Editing a nanobody against a bacterial metal-sulfur cluster assembly factor

The starting design is a nanobody that rests its CDR2 and CDR3 loops on a bacterial metal-sulfur cluster assembly factor, at a site made mostly of loops. All structures and binding outcomes here are computed predictions, not measurements.

Target sequence: MNQNKLQKANPMNEAEVREVLKTVVDPEIGINIVDLGLIYKIETQPDSIRVELTMTSPTCPLHQVIITQMEQILRQNFPDAKNIDSQLVWYPPWSPDMMSDEAKSRLGWGL

Starting binder sequence: EVQLVESGGGLVQAGGSLRLSCVASGITIGDGASAWYRQPPGNERDWVATILFQFTNYADSVKGRFTVSRDNAKNTLYLQMNSLEPEDTATYYCWDRPYNIWGQGTLVTVSS

Modelled complex:
């Protein structure tokens, strides 16, 4: 095995990125951003990660906190990603129905 | 130190209205979901309404008659109950998800 970085080009896949993002917790709700349904799209290239995410409210001031934490954890877990791009999107508008069943149950949101 | 206190219950005629309040102390509500539940006499506690940020959801039995809201400046959750029916008679409880705490309840009695 050539250790001169020839093996560092392991492609990042969307499932691995999504699993890492489950460690990012909304500090007010106490549920991770994946189970909250905030992640709309994950795109990976050999040296980059692009994430489209939304917030539970367009006026929420927490978006910078969450984006900063998300980018930090992605850099820590994917050191070969030269570019990490976070895009805050507002369409479709988020609703609580986008949450996982576990998140809905924890919040008392009726099914 | 940490508590939710409901108020605004009482006796009201059918067709009438009441506004319940739930004042939080020692915590801040509005950081996540809050809800109203009710327990009719001799029955189990039933979900009534939930508010999460600007989103609300209601039990079918109260939809169109009840409105849940929050006032962050007053640290208070509200339930506006209109067109009350005798089957709305219950002890009403508020619940705050981030702290997983319940109030002590306020009794609403709707007479025909």

Numbering is sequential along each chain, with no antibody scheme. In CDR2, binder F53 lies against target I29, T56 and W94, and binder F55 against target W94, S95, P96 and W109. Binder T50, L52 and N57 also surround target W109. Binder R97, in CDR3, meets target R106 and L107, while binder D31, in CDR1, sits near target E28. Each mutant is made from, and compared with, the best binder so far, called the template.

Problem 1. Does F53S hurt predicted binding?

Solution. Yes, it hurts, and the template stays. The ring rests on target I29, T56 and W94, whereas the serine mutant cannot be placed reliably. A small polar side chain probably leaves this largely nonpolar patch unfilled.

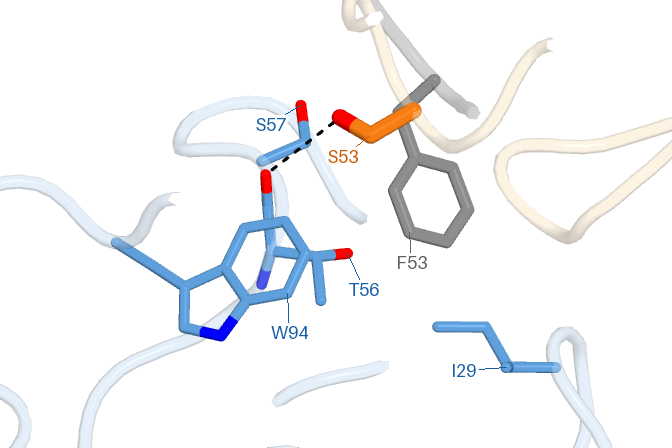
F53S beside target I29, T56, S57 and W94, with the old side chain gray, the new one orange and target residues blue. In every panel, a dashed line is a polar contact in that particular model; the text follows the consensus of the predictions, so the two can differ.

Problem 2. Pick the word for the D31S mutant's predicted binding: stronger or weaker?

Solution. Neither; about equal, so the edit is not kept. Serine removes a negative charge near the likewise negative target E28 and only grazes target L107. That repulsion seems to cost little.

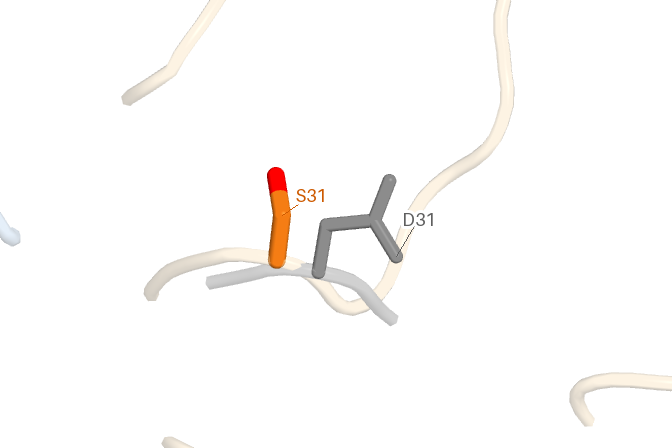
D31S, with the old binder laid onto the new pose.

Problem 3. Is F55A expected to let the binder engage the target more strongly?

Solution. No, less strongly. Phenylalanine spans target W94, S95, P96 and W109, a surface that alanine's methyl group presumably cannot cover. The mutant has no dependable pose and is set aside.

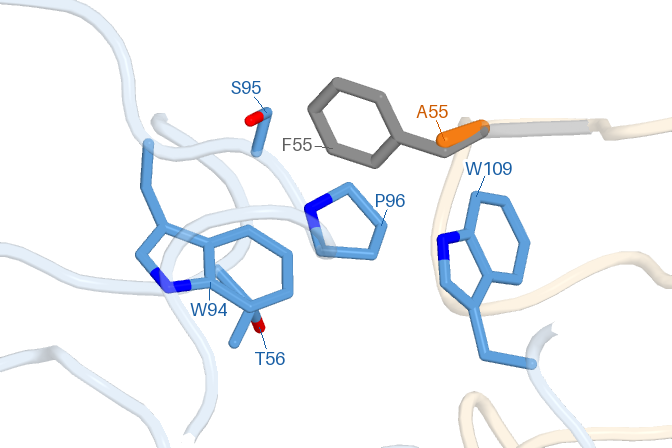
F55A laid onto the template's pose, with target T56, W94, S95, P96 and W109.

Problem 4. Does F55I hurt modelled binding?

Solution. Yes, it hurts, so F55 remains. Isoleucine is hydrophobic too, yet the mutant's placement is uncertain. This suggests that the target's tryptophans and proline prefer a flat ring to a branched chain.

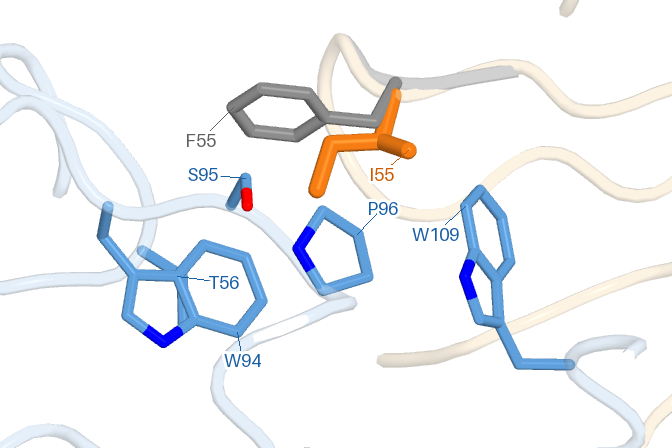
F55I laid onto the template's pose, near target W94, P96 and W109.

Problem 5. With N57H, is predicted binding stronger or weaker?

Solution. Weaker, and the edit is dropped. Asparagine lies against target W109, but with histidine no trustworthy pose emerges. A rigid ring close to the backbone may fit poorly here.

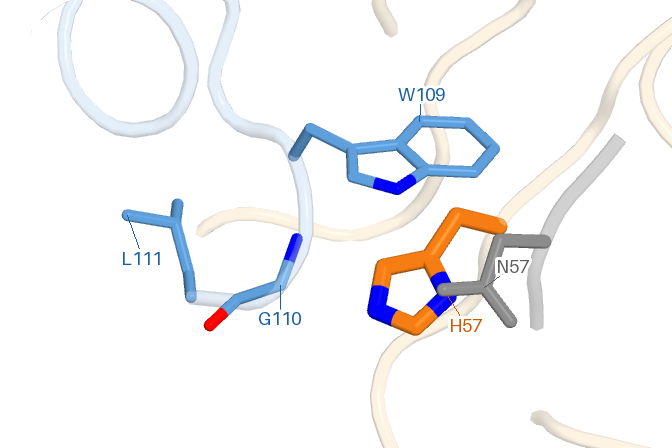
N57H beside target W109, G110 and L111.

Problem 6. Will F55L give stronger predicted engagement?

Solution. No, weaker, and the template is unchanged. Leucine branches farther from the backbone than isoleucine, but it too yields no reliable placement. The surface between target W94 and W109 appears to need phenylalanine's size or aromatic face.

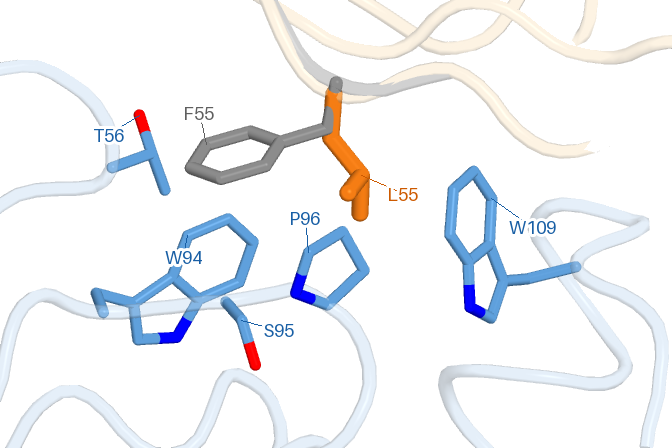
F55L laid onto the template's pose, near target W94, P96 and W109.

Problem 7. Does P98M, in CDR3, hurt predicted binding?

Solution. No, it helps, and this mutant becomes the template. Proline only brushes target E28, while the longer, flexible methionine settles against it. Binder W47, T50 and L52 also gain contact with target G110, G108 and M99, respectively, so the benefit may come partly from closer seating overall.

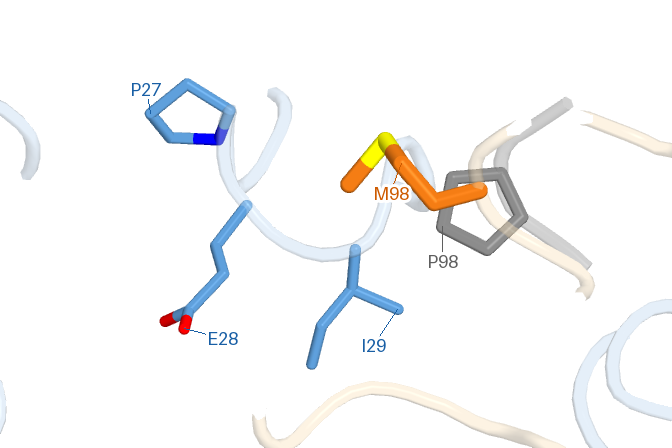
P98M beside target P27, E28 and I29.

Problem 8. Pick the word for computed binding with F55I and T56V together: stronger or weaker?

Solution. Far weaker, and neither edit is kept. In the template, binder F55 covers the target's tryptophan-lined surface and binder T56 just skims target W109. The mutant has no credible pose. F55I is already unfavorable alone, but the template has since changed, so valine's share is unclear.

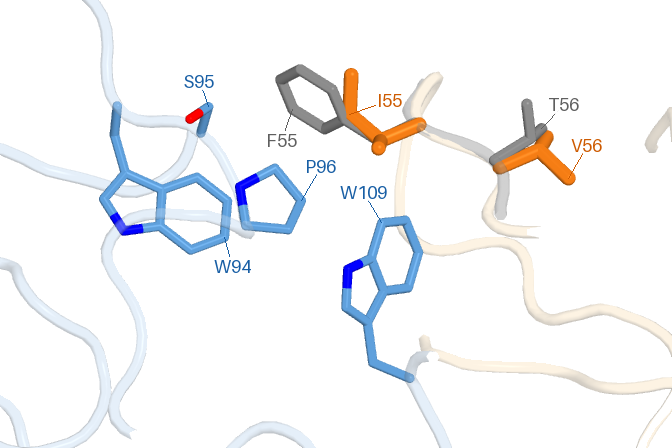
F55I and T56V laid onto the template's pose, with target W94, S95, P96 and W109.

Problem 9. Are N57K and R97Y together expected to strengthen engagement?

Solution. Yes, and both join P98M in the template. Lysine keeps asparagine's contact with target W109 and also reaches target G110. Arginine hydrogen-bonds to the backbone of target R106 but brings two positive charges together. Tyrosine removes that pairing, lies against target I29, R106 and L107, and hydrogen-bonds to the I29 backbone instead. Either edit, or both, could account for the gain.

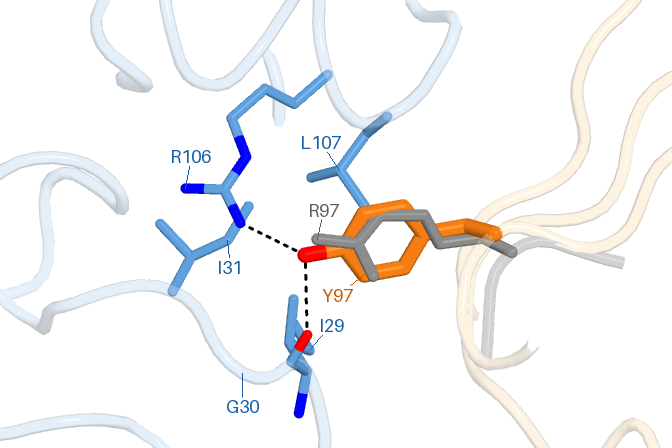
R97Y among target I29, G30, I31, R106 and L107.

Problem 10. Do D31I and K57L together hurt predicted binding?

Solution. Yes, badly, and both are discarded. Binder D31 has no lasting contact in this template, whereas binder K57 lies along target W109 and G110. That makes K57L the likelier cause, but the mutant cannot be placed with confidence and neither edit is tested alone.

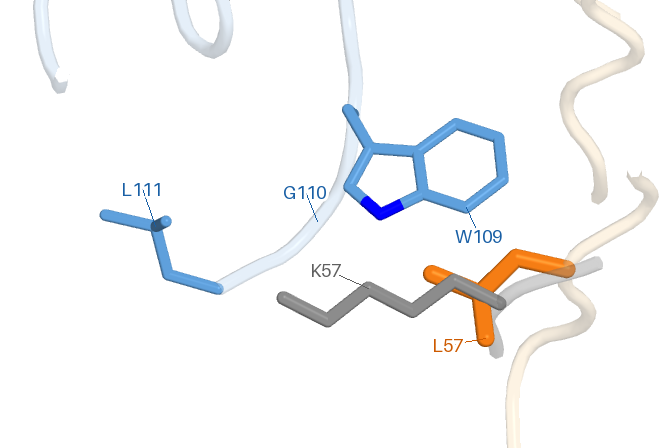
K57L beside target W109, G110 and L111.

Problem 11. With G32A, in CDR1, is modelled binding stronger or weaker?

Solution. Stronger, and G32A enters the template. Neither glycine nor alanine touches the target consistently, so direct contacts do not explain the result. Elsewhere, binder W95 gains contact with target G108, and binder K57 loses its packing against target G110. Alanine restricts backbone motion and may steady the loop.

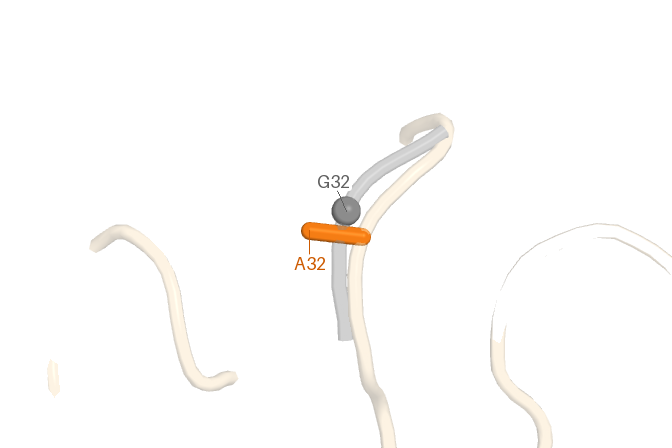
G32A, with no target residue close enough to be drawn.

Problem 12. Is F53A predicted to let the binder engage more strongly?

Solution. No, far less strongly, so F53 stays. Alanine holds none of the ring's contacts with target I29, T56 and W94. Binder K57 and Y97 also lose their hydrogen bonds to the backbone of target G110 and I29, respectively, and binder W95 leaves target G108. Although some packing is gained elsewhere, the losses suggest that F53 helps position the whole interface.

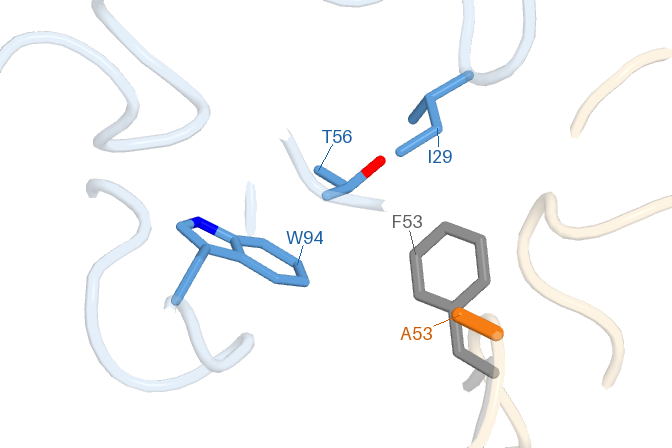
F53A beside target I29, T56 and W94.

Problem 13. Does T50F hurt computed binding?

Solution. Yes, severely, and it is rejected. Threonine fits against target G108 and W109 and hydrogen-bonds to the G108 backbone. The mutant finds no reliable pose, probably because the ring is too bulky for this space.

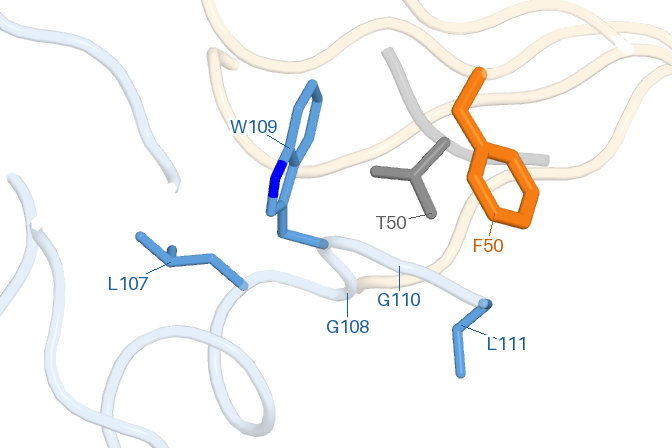
T50F beside the target stretch from L107 to L111.

Problem 14. Pick the word for the Y97F mutant's predicted binding: stronger or weaker?

Solution. Weaker, so Y97 remains. Phenylalanine still contacts target I29, R106 and L107, but the hydrogen bond to the I29 backbone disappears. Since the two side chains differ only by a hydroxyl, that bond very likely contributes.

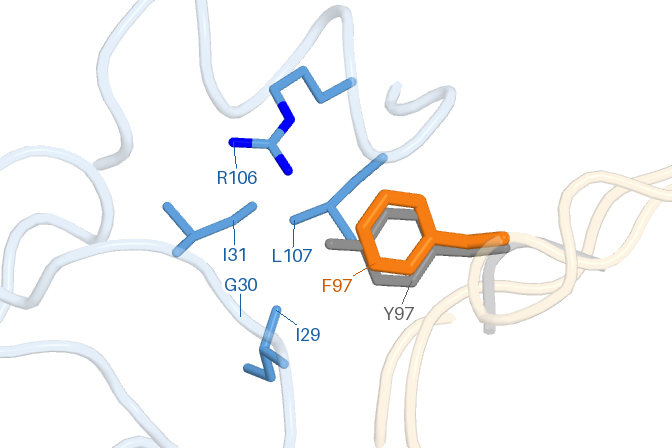
Y97F among target I29, G30, I31, R106 and L107.

Problem 15. Will D31M with T50A give stronger predicted engagement?

Solution. No, about the same, and the template stands. Methionine removes the like charge near target E28 but scarcely touches it. Alanine keeps contact with target W109 while losing threonine's packing and hydrogen bond at target G108, and binder L52 picks up target M99. The bond may be dispensable, or the changes may offset each other.

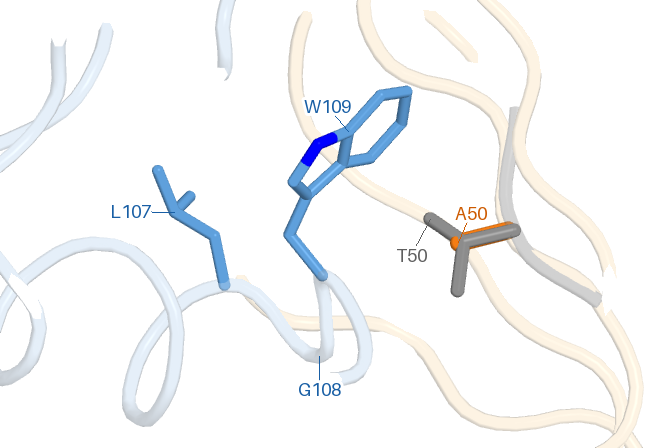
T50A beside target L107, G108 and W109.

Problem 16. Do S34M and T50A together hurt predicted binding?

Solution. Yes, they hurt, and neither is kept. In CDR1, serine has no regular contact and methionine only grazes target L107. Alanine trades target G108 for L107 while keeping W109. Binder A32 and A33 gain backbone hydrogen bonds with target E28 and I29, but binder W47 loses target G108 and G110, and binder F53 loses target W94. Because T50A is tolerated alongside D31M, S34M or this particular pairing may be shifting the binder unfavorably.

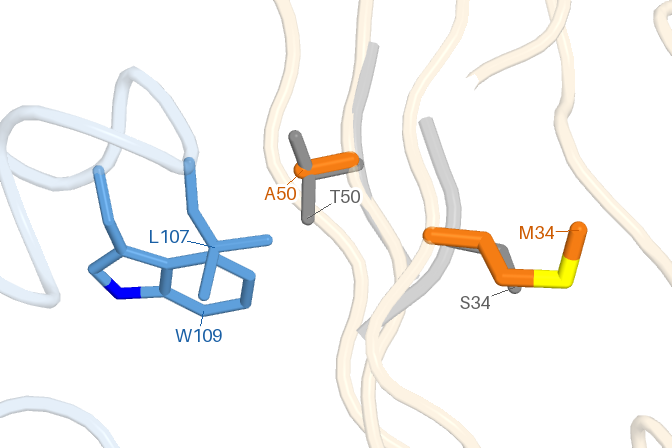
T50A and S34M near target L107 and W109, with the old binder laid onto the new pose.

The best design overall carries G32A, N57K, R97Y and P98M. Its predicted binding is far better than the starting design's, and its interface is modelled with moderate confidence.

Final binder sequence: EVQLVESGGGLVQAGGSLRLSCVASGITIGDAASAWYRQPPGNERDWVATILFQFTKYADSVKGRFTVSRDNAKNTLYLQMNSLEPEDTATYYCWDYMYNIWGQGTLVTVSS

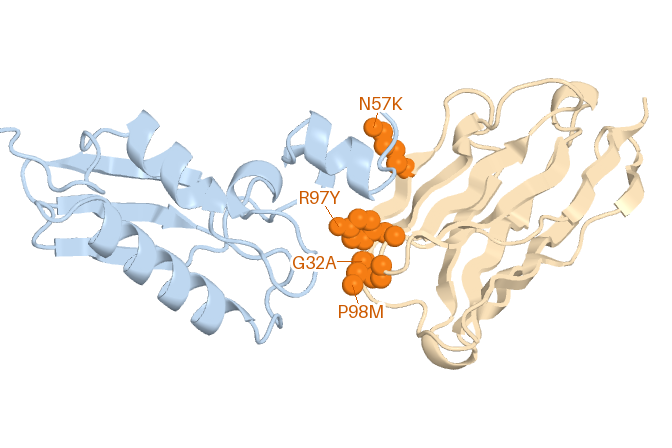
The final complex, with the target pale blue, the binder pale orange and the side chains that differ from the start as orange spheres.

Against this target, the predictions favor phenylalanine at binder positions 53 and 55, one against target I29, T56 and W94, the other across target W94, S95, P96 and W109. They favor tyrosine at binder position 97, with both its ring packing and its hydrogen bond to the target I29 backbone. Lysine at binder position 57, adopted together with that tyrosine, reaches target W109 and G110. Binder position 50 suits a small side chain such as threonine, which joins framework W47 in bonding to the target G108 backbone. Methionine at binder position 98 and alanine at 32 also help, the latter apparently indirectly.

In the binder, the predictions argue against smaller, nonaromatic side chains at 53 or 55, a bulky ring at 50, histidine at 57 and loss of the hydroxyl at 97. They also disfavor the pairs D31I with K57L and S34M with T50A, and show no benefit from simply removing the charge at 31.